Client: The target is a DUF2249 domain-containing protein from Pseudomonadota: MTEHVIDGRELQPPEPMELTLEALDRLGEGDNILLLLYCQPHPLFSILKKNGYAWSEDLCSDGTREIRIRKQSA

The starting antibody Fv, numbered sequentially along each chain, is: VH: EVQLVQSGAEVKKPGSSVKVSCKASGYTLTYVLNHWVRQAPGQSLEWIGYIIAPYDYQDYNQKFKNRATLTVDNPTNTAYMELSSLRSEDTAFYYCVNTYSRNIYWGQGTLVTVSS VL: DIQLTQSPSTLSASVGDRVTITCRASESLYNSYNNGLTWFQQKPGKAPKLLMYAASSLQSGVPSRFSGSGSGTEFTLTISSLQPDDFATYYCQQYHDLKLSFGQGTKVEVK

Folding the sequences together gives this model.
Amino acid sequence: MTEHVIDGRELQPPEPMELTLEALDRLGEGDNILLLLYCQPHPLFSILKKNGYAWSEDLCSDGTREIRIRKQSA
Amino acid sequence: EVQLVQSGAEVKKPGSSVKVSCKASGYTLTYVLNHWVRQAPGQSLEWIGYIIAPYDYQDYNQKFKNRATLTVDNPTNTAYMELSSLRSEDTAFYYCVNTYSRNIYWGQGTLVTVSS
Amino acid sequence: DIQLTQSPSTLSASVGDRVTITCRASESLYNSYNNGLTWFQQKPGKAPKLLMYAASSLQSGVPSRFSGSGSGTEFTLTISSLQPDDFATYYCQQYHDLKLSFGQGTKVEVK
Repeated sequence: MTEHVIDGRELQPPEPMELTLEALDRLGEGDNILLLLYCQPHPLFSILKKNGYAWSEDLCSDGTREIRIRKQSA
Repeated sequence: EVQLVQSGAEVKKPGSSVKVSCKASGYTLTYVLNHWVRQAPGQSLEWIGYIIAPYDYQDYNQKFKNRATLTVDNPTNTAYMELSSLRSEDTAFYYCVNTYSRNIYWGQGTLVTVSS
Repeated sequence: DIQLTQSPSTLSASVGDRVTITCRASESLYNSYNNGLTWFQQKPGKAPKLLMYAASSLQSGVPSRFSGSGSGTEFTLTISSLQPDDFATYYCQQYHDLKLSFGQGTKVEVK
């Protein structure tokens, strides 16, 4: 299991989403993406839901939103 | 070199449709937000919507939601905007707009004239 | 949706004047790191030209007499000494929510 970290907290929109979509295309079975943002990426969530991905969100005390993304099991 | 090259000017009758193309070079449209914007002569800029290929995720200005269709043809690296049920107030310059590599790129614009 | 209001709508000025244009957003454009606000210059018959991004970052190749400031809901574009090439219409535009909203424009014209 490998976790690919994308730190989008210092990136301007839409770069964090572009990087995440590129990483999704390469995401292996059993691997995760950890996306770090200060906001909720609602368009990304819509894409994830429609394309067979699952995610969880955690809000850290420093304002970081940790979004963990994986392929949904067949 | 990054470029967005749009199709040529069009003259259309009310009630018809128009499809404007925007060919990208120097990068692929994959994972890039492909926006369309218009500007009627002497008026402000107006956002139409965007599409993200390959996921076919689209978001539209509510004004255009039922008349505009955005697509991307990945083999030709070309974005398209189709606007149906044309009216005279749709006479405008239409621009494709992409944000790529922390820059914003505009096509040269396509004049669509809708007249009786 | 996020609405942008520019003021003034029209501004008469002379070469050498300091020009200030204001853009107000209906909600904050701040994402805890920067502001999703862009300034464009447009001349008749031409596509808009990017001047500033992230509210205060100068685009490469744009003269240093252009500067941007502000955060949250209030933003300002300043031209420190207006040049003949600067008579144009200026737009603010947001990209905070991935939609493109535009201000109505500010025309800077010869006094």

Consultant: Every structure and outcome here is inferred from computer predictions, and none is measured.

Client: Does the light Asn31Asp variant lose affinity for the target?

Consultant: Yes, the predicted loss is large. Asn31, in CDR-L1, only grazes target Leu11 and Tyr38, yet aspartate leaves no reliable pose. Such faint contacts don't explain the drop.

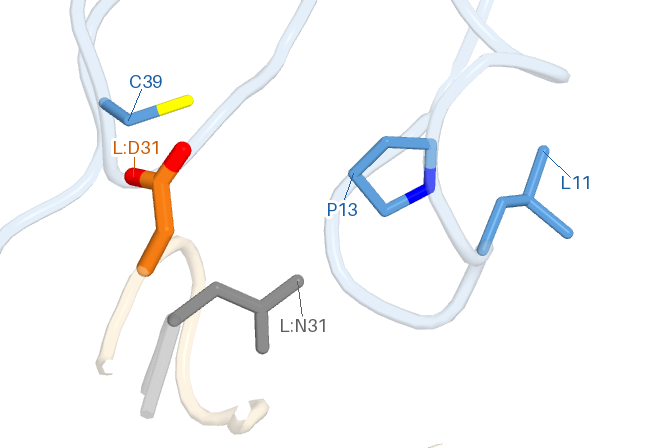
Light Asn31Asp near target Leu11, Pro13 and Cys39, with the old side chain gray, the new one orange and target residues blue. Dashes in these pictures mark polar contacts in a single prediction; a bond that most other predictions lack is treated as absent in the text.

Client: Tell me whether heavy Pro54Leu gains or loses affinity.

Consultant: It gains predicted affinity and becomes the best design so far. The CDR-H2 proline makes no steady contact, whereas leucine reaches target Leu21 and Asp25, probably covering exposed hydrophobic helix surface. Neighboring heavy Tyr55 also gains contact with target Leu24 and trades its hydrogen bond to the Leu21 backbone for one to target Tyr53.

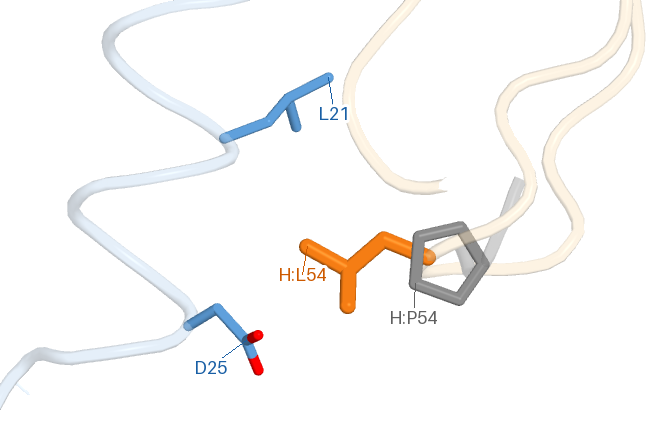
Heavy Pro54Leu with target Leu21 and Asp25.

Client: Is binding better after light Leu98Ile, or not?

Consultant: Not. It's predicted to be worse. Leu98, in CDR-L3, rests against target Pro14 and Pro43, while isoleucine merely brushes target Met17, His42 and Pro43. Branching closer to the backbone may fit this spot poorly.

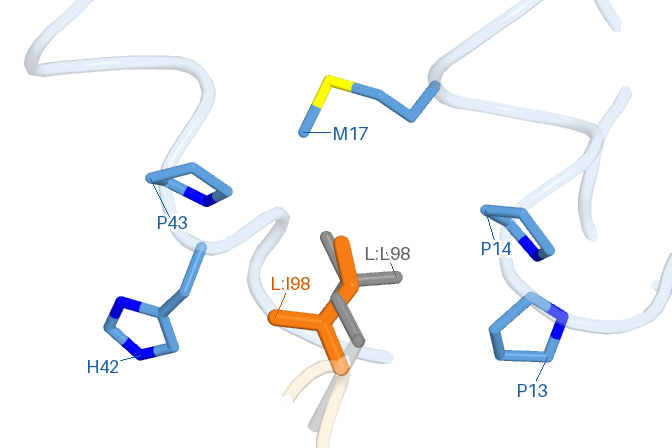
Light Leu98Ile with target Pro13, Pro14, Met17, His42 and Pro43.

Client: Compared with the best design so far, does light Asn34Tyr + Asn35His improve binding?

Consultant: No, predicted binding is on a par, so neither is kept. Both CDR-L1 asparagines skim target Gln12. Tyr34 lies against target Leu11, Gln12 and Pro13 and hydrogen-bonds to the Leu11 backbone, while His35 makes no steady contact. Added contacts need not bring a net gain.

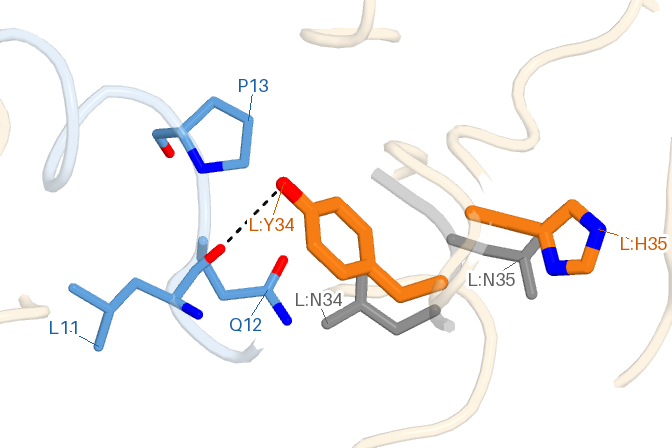
Light Asn34Tyr + Asn35His with target Leu11, Gln12 and Pro13.

Client: Would heavy Leu33Ala leave the binder binding any differently?

Consultant: Yes, far more weakly in the prediction, with no dependable pose. Leu33, in CDR-H1, sits against target Pro14, and its backbone hydrogen-bonds to target Glu18. Alanine's methyl group is probably too small to cover the proline.

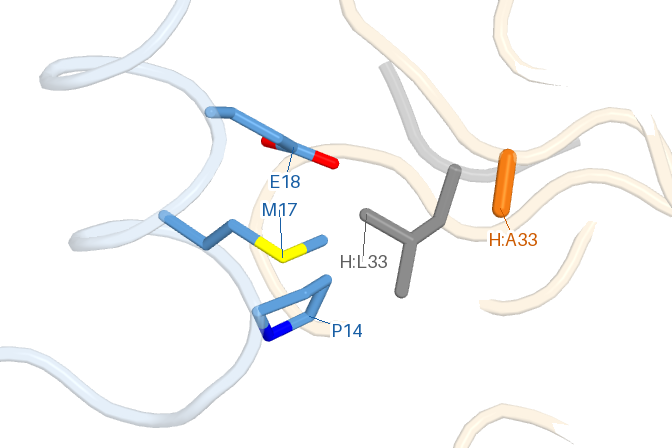
Heavy Leu33Ala with target Pro14, Met17 and Glu18.

Client: Does heavy Tyr31Asn sacrifice binding strength?

Consultant: Yes, much of the predicted strength goes, and no convincing pose emerges. This CDR-H1 tyrosine lies along target Leu21, Glu22 and Asp25 and hydrogen-bonds to Asp25. Asparagine can form hydrogen bonds but presumably lacks the ring's reach and breadth.

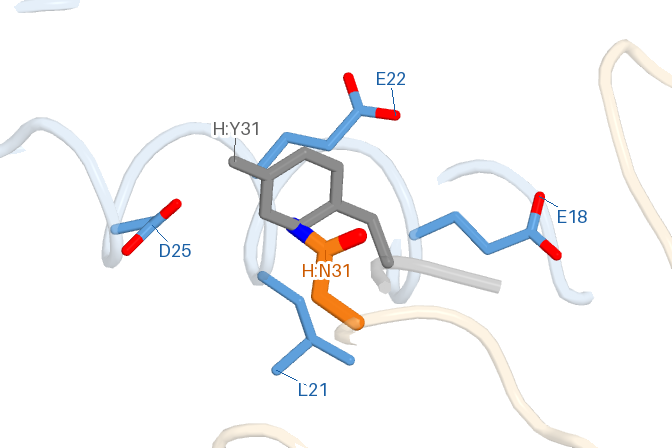
Heavy Tyr31Asn with target Glu18, Leu21, Glu22 and Asp25.

Client: Does the heavy Tyr55Gln variant lose affinity?

Consultant: Yes, predicted affinity falls steeply, and the pose becomes uncertain. Tyr55 nestles among target Leu21, Leu24, Ile47, Asn51 and Tyr53, hydrogen-bonding to the last. A flexible, polar glutamine seems a poor substitute in that largely hydrophobic patch.

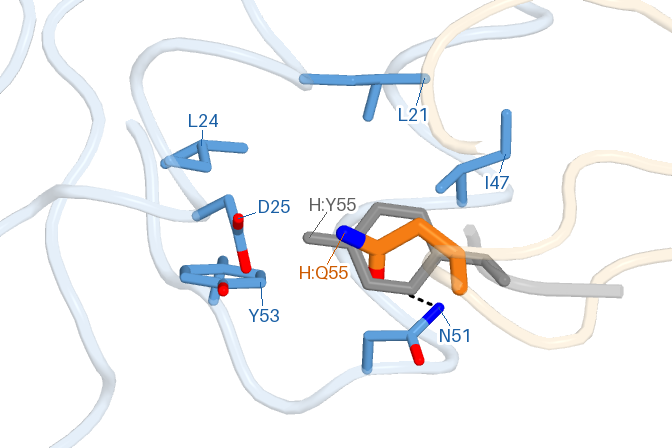
Heavy Tyr55Gln with target Leu21, Leu24, Asp25, Ile47, Asn51 and Tyr53.

Client: Tell me whether light Leu98Val gains or loses affinity.

Consultant: It loses a great deal of predicted affinity. Valine keeps target Pro43 but lets go of Pro14. It branches early like isoleucine and is smaller still, suggesting that leucine's shape is needed to span both prolines.

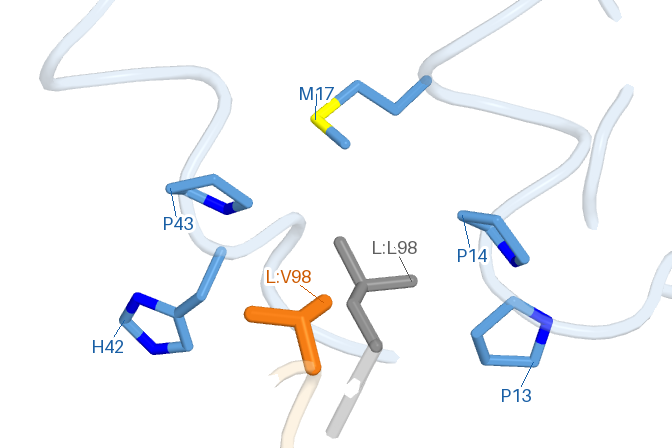
Light Leu98Val with target Pro13, Pro14, Met17, His42 and Pro43.

Client: Is binding better after heavy Tyr57Leu + light Ala54Val, or not?

Consultant: Not. It's predicted to be far worse. Heavy 57, in CDR-H2, still contacts target Ile47, and light 54, in CDR-L2, still grazes target Gln12. However, the pose shifts, and heavy Tyr55 loses its packing against target Leu24 and Tyr53. Either substitution could be responsible.

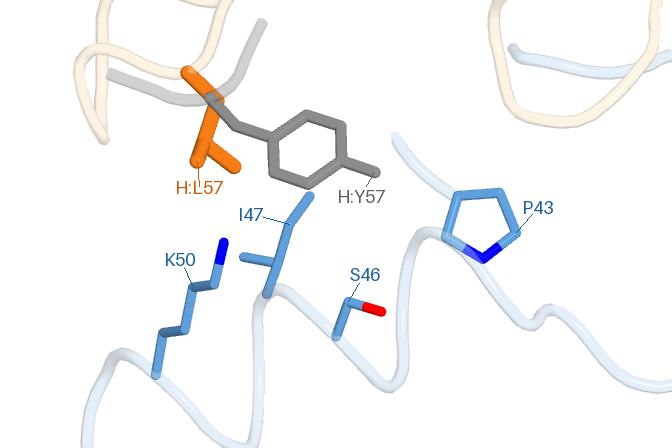
Heavy Tyr57Leu with target Pro43, Ser46, Ile47 and Lys50.

Client: Against the best design so far, does light Tyr95Phe improve binding?

Consultant: Yes, predicted binding improves, and it is carried forward. Tyr95, in CDR-L3, contacts target Gln12 and Pro13 and hydrogen-bonds to Gln12. Phenylalanine gives up that bond and settles against Pro13 and Pro14. Aromatic faces pack well on proline rings, which may outweigh the lost bond.

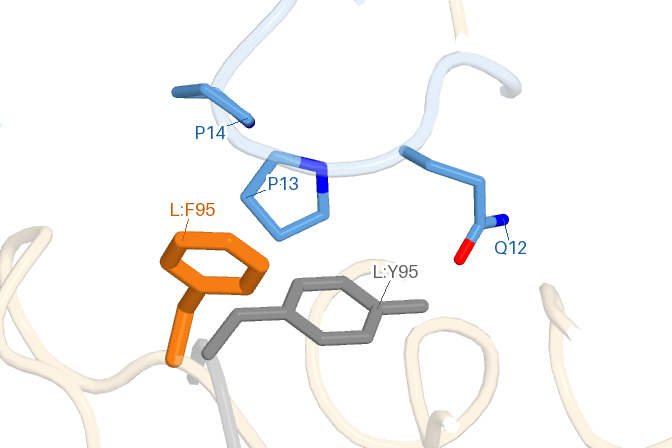
Light Tyr95Phe with target Gln12, Pro13 and Pro14.

Client: Would light Asn31Glu + Ser32Thr make it bind any differently?

Consultant: Yes, more strongly by prediction, so both join the best design so far. Glu31 remains peripheral, brushing target Tyr38 and Cys39. Thr32 replaces serine's scattered, faint contacts with packing against Cys39, and the light Asn34 backbone gains a hydrogen bond to target Gln12. Neither substitution can be credited alone, though negative charge by itself seems unlikely to explain the Asn31Asp result.

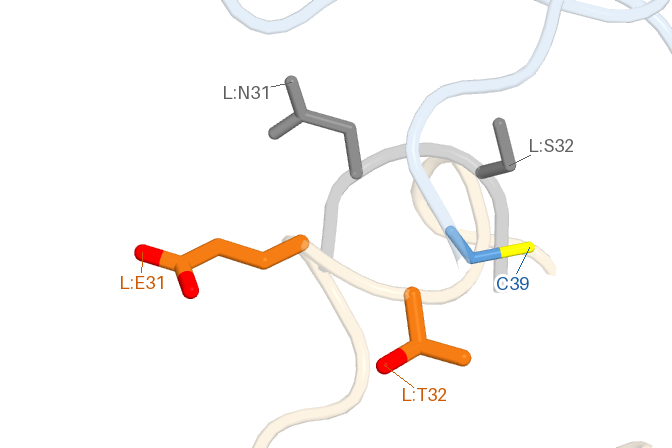
Light Asn31Glu + Ser32Thr with target Cys39, the old binder laid onto the new pose.

Client: Does heavy Tyr31Arg sacrifice binding strength?

Consultant: Yes, the predicted sacrifice is large. Arginine forms a salt bridge with target Asp25 but loses tyrosine's packing along the helix, and heavy Leu54 comes away from target Leu21 and Asp25. Pairing charges apparently cannot replace that fit.

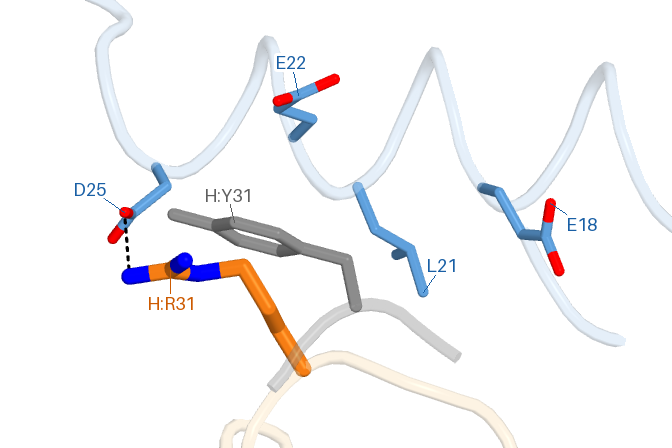
Heavy Tyr31Arg with target Glu18, Leu21, Glu22 and Asp25.

Client: Does the heavy Tyr31Thr variant lose affinity?

Consultant: Yes, the modelled loss is large. Threonine keeps target Leu21 but loses Glu22 and Asp25, its hydroxyl probably sitting too near the backbone to stand in for tyrosine's. Heavy Leu33 and Leu54 also lose target Pro14 and Leu21, respectively.

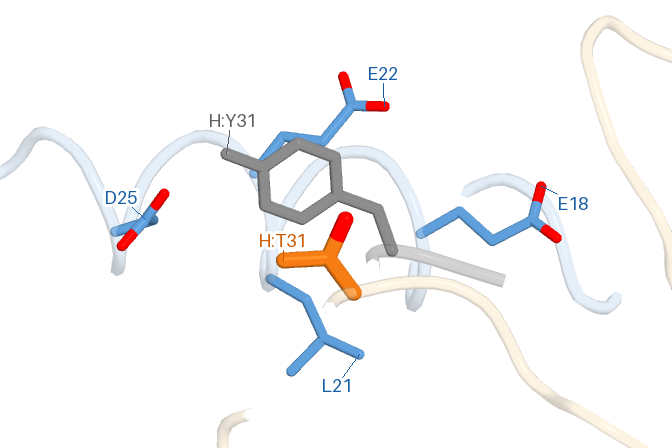
Heavy Tyr31Thr with target Glu18, Leu21, Glu22 and Asp25.

Client: Tell me whether heavy Leu33Ile + light Tyr33Arg gains or loses affinity.

Consultant: It loses predicted affinity. Heavy Ile33 keeps target Pro14. Light Arg33, in CDR-L1, exchanges tyrosine's contact with target Pro13 for a salt bridge to target Glu10 and hydrogen bonds to Tyr38 and the Arg9 backbone. Light Leu98 also loses Pro14. Poorer coverage of the prolines may outweigh the new bonds, but the two substitutions can't be separated.

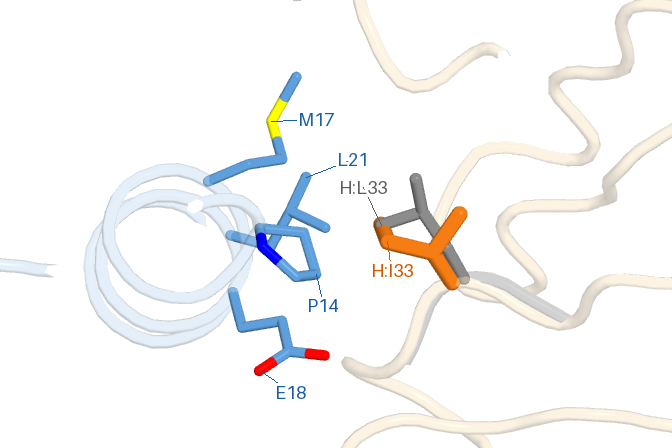
Heavy Leu33Ile with target Pro14, Met17, Glu18 and Leu21.

Client: Is binding better after heavy Tyr31Lys, or not?

Consultant: Not. It's predicted to be worse, though less severely than with arginine. Lysine likewise pairs with target Asp25 while giving up the ring's packing, and heavy Leu33 and Leu54 lose their contacts. Tyrosine may help seat those neighbors too.

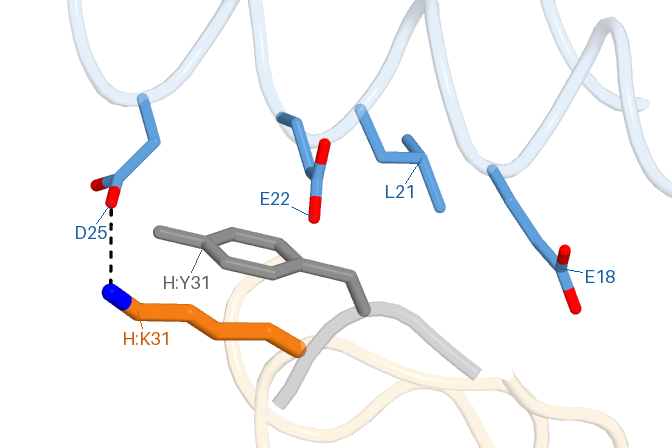
Heavy Tyr31Lys with target Glu18, Leu21, Glu22 and Asp25.

Client: Which design comes out best overall?

Consultant: The one with heavy Pro54Leu and light Asn31Glu + Ser32Thr + Tyr95Phe. It is predicted to bind far better than the start, with a confidently modelled interface: VH: EVQLVQSGAEVKKPGSSVKVSCKASGYTLTYVLNHWVRQAPGQSLEWIGYIIALYDYQDYNQKFKNRATLTVDNPTNTAYMELSSLRSEDTAFYYCVNTYSRNIYWGQGTLVTVSS VL: DIQLTQSPSTLSASVGDRVTITCRASESLYETYNNGLTWFQQKPGKAPKLLMYAASSLQSGVPSRFSGSGSGTEFTLTISSLQPDDFATYYCQQFHDLKLSFGQGTKVEVK

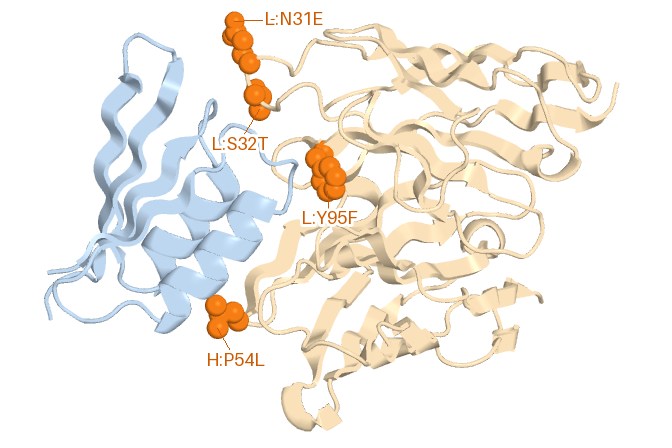
The final complex, with the target pale blue, the binder pale orange and side chains that differ from the start as orange spheres.

Client: What does this target want from a binder?

Consultant: The predictions favor well-fitted aromatic and hydrophobic side chains on two patches. Around target Leu21, they favor tyrosines at heavy 31 and 55, combining broad packing with hydrogen bonds to target Asp25 and Tyr53, plus leucine at heavy 54. Over target Pro13, Pro14 and Pro43, they favor light Phe95, light Leu98 and more bulk than alanine at heavy 33. Light Glu31 and Thr32 are supported only as a pair. Heavy Arg102 keeps its salt bridge to target Glu15, but no trial tests it.

They disfavor shrinking these anchors, early branching at light 98, aspartate at light 31, and trading an aromatic ring's packing for a salt bridge.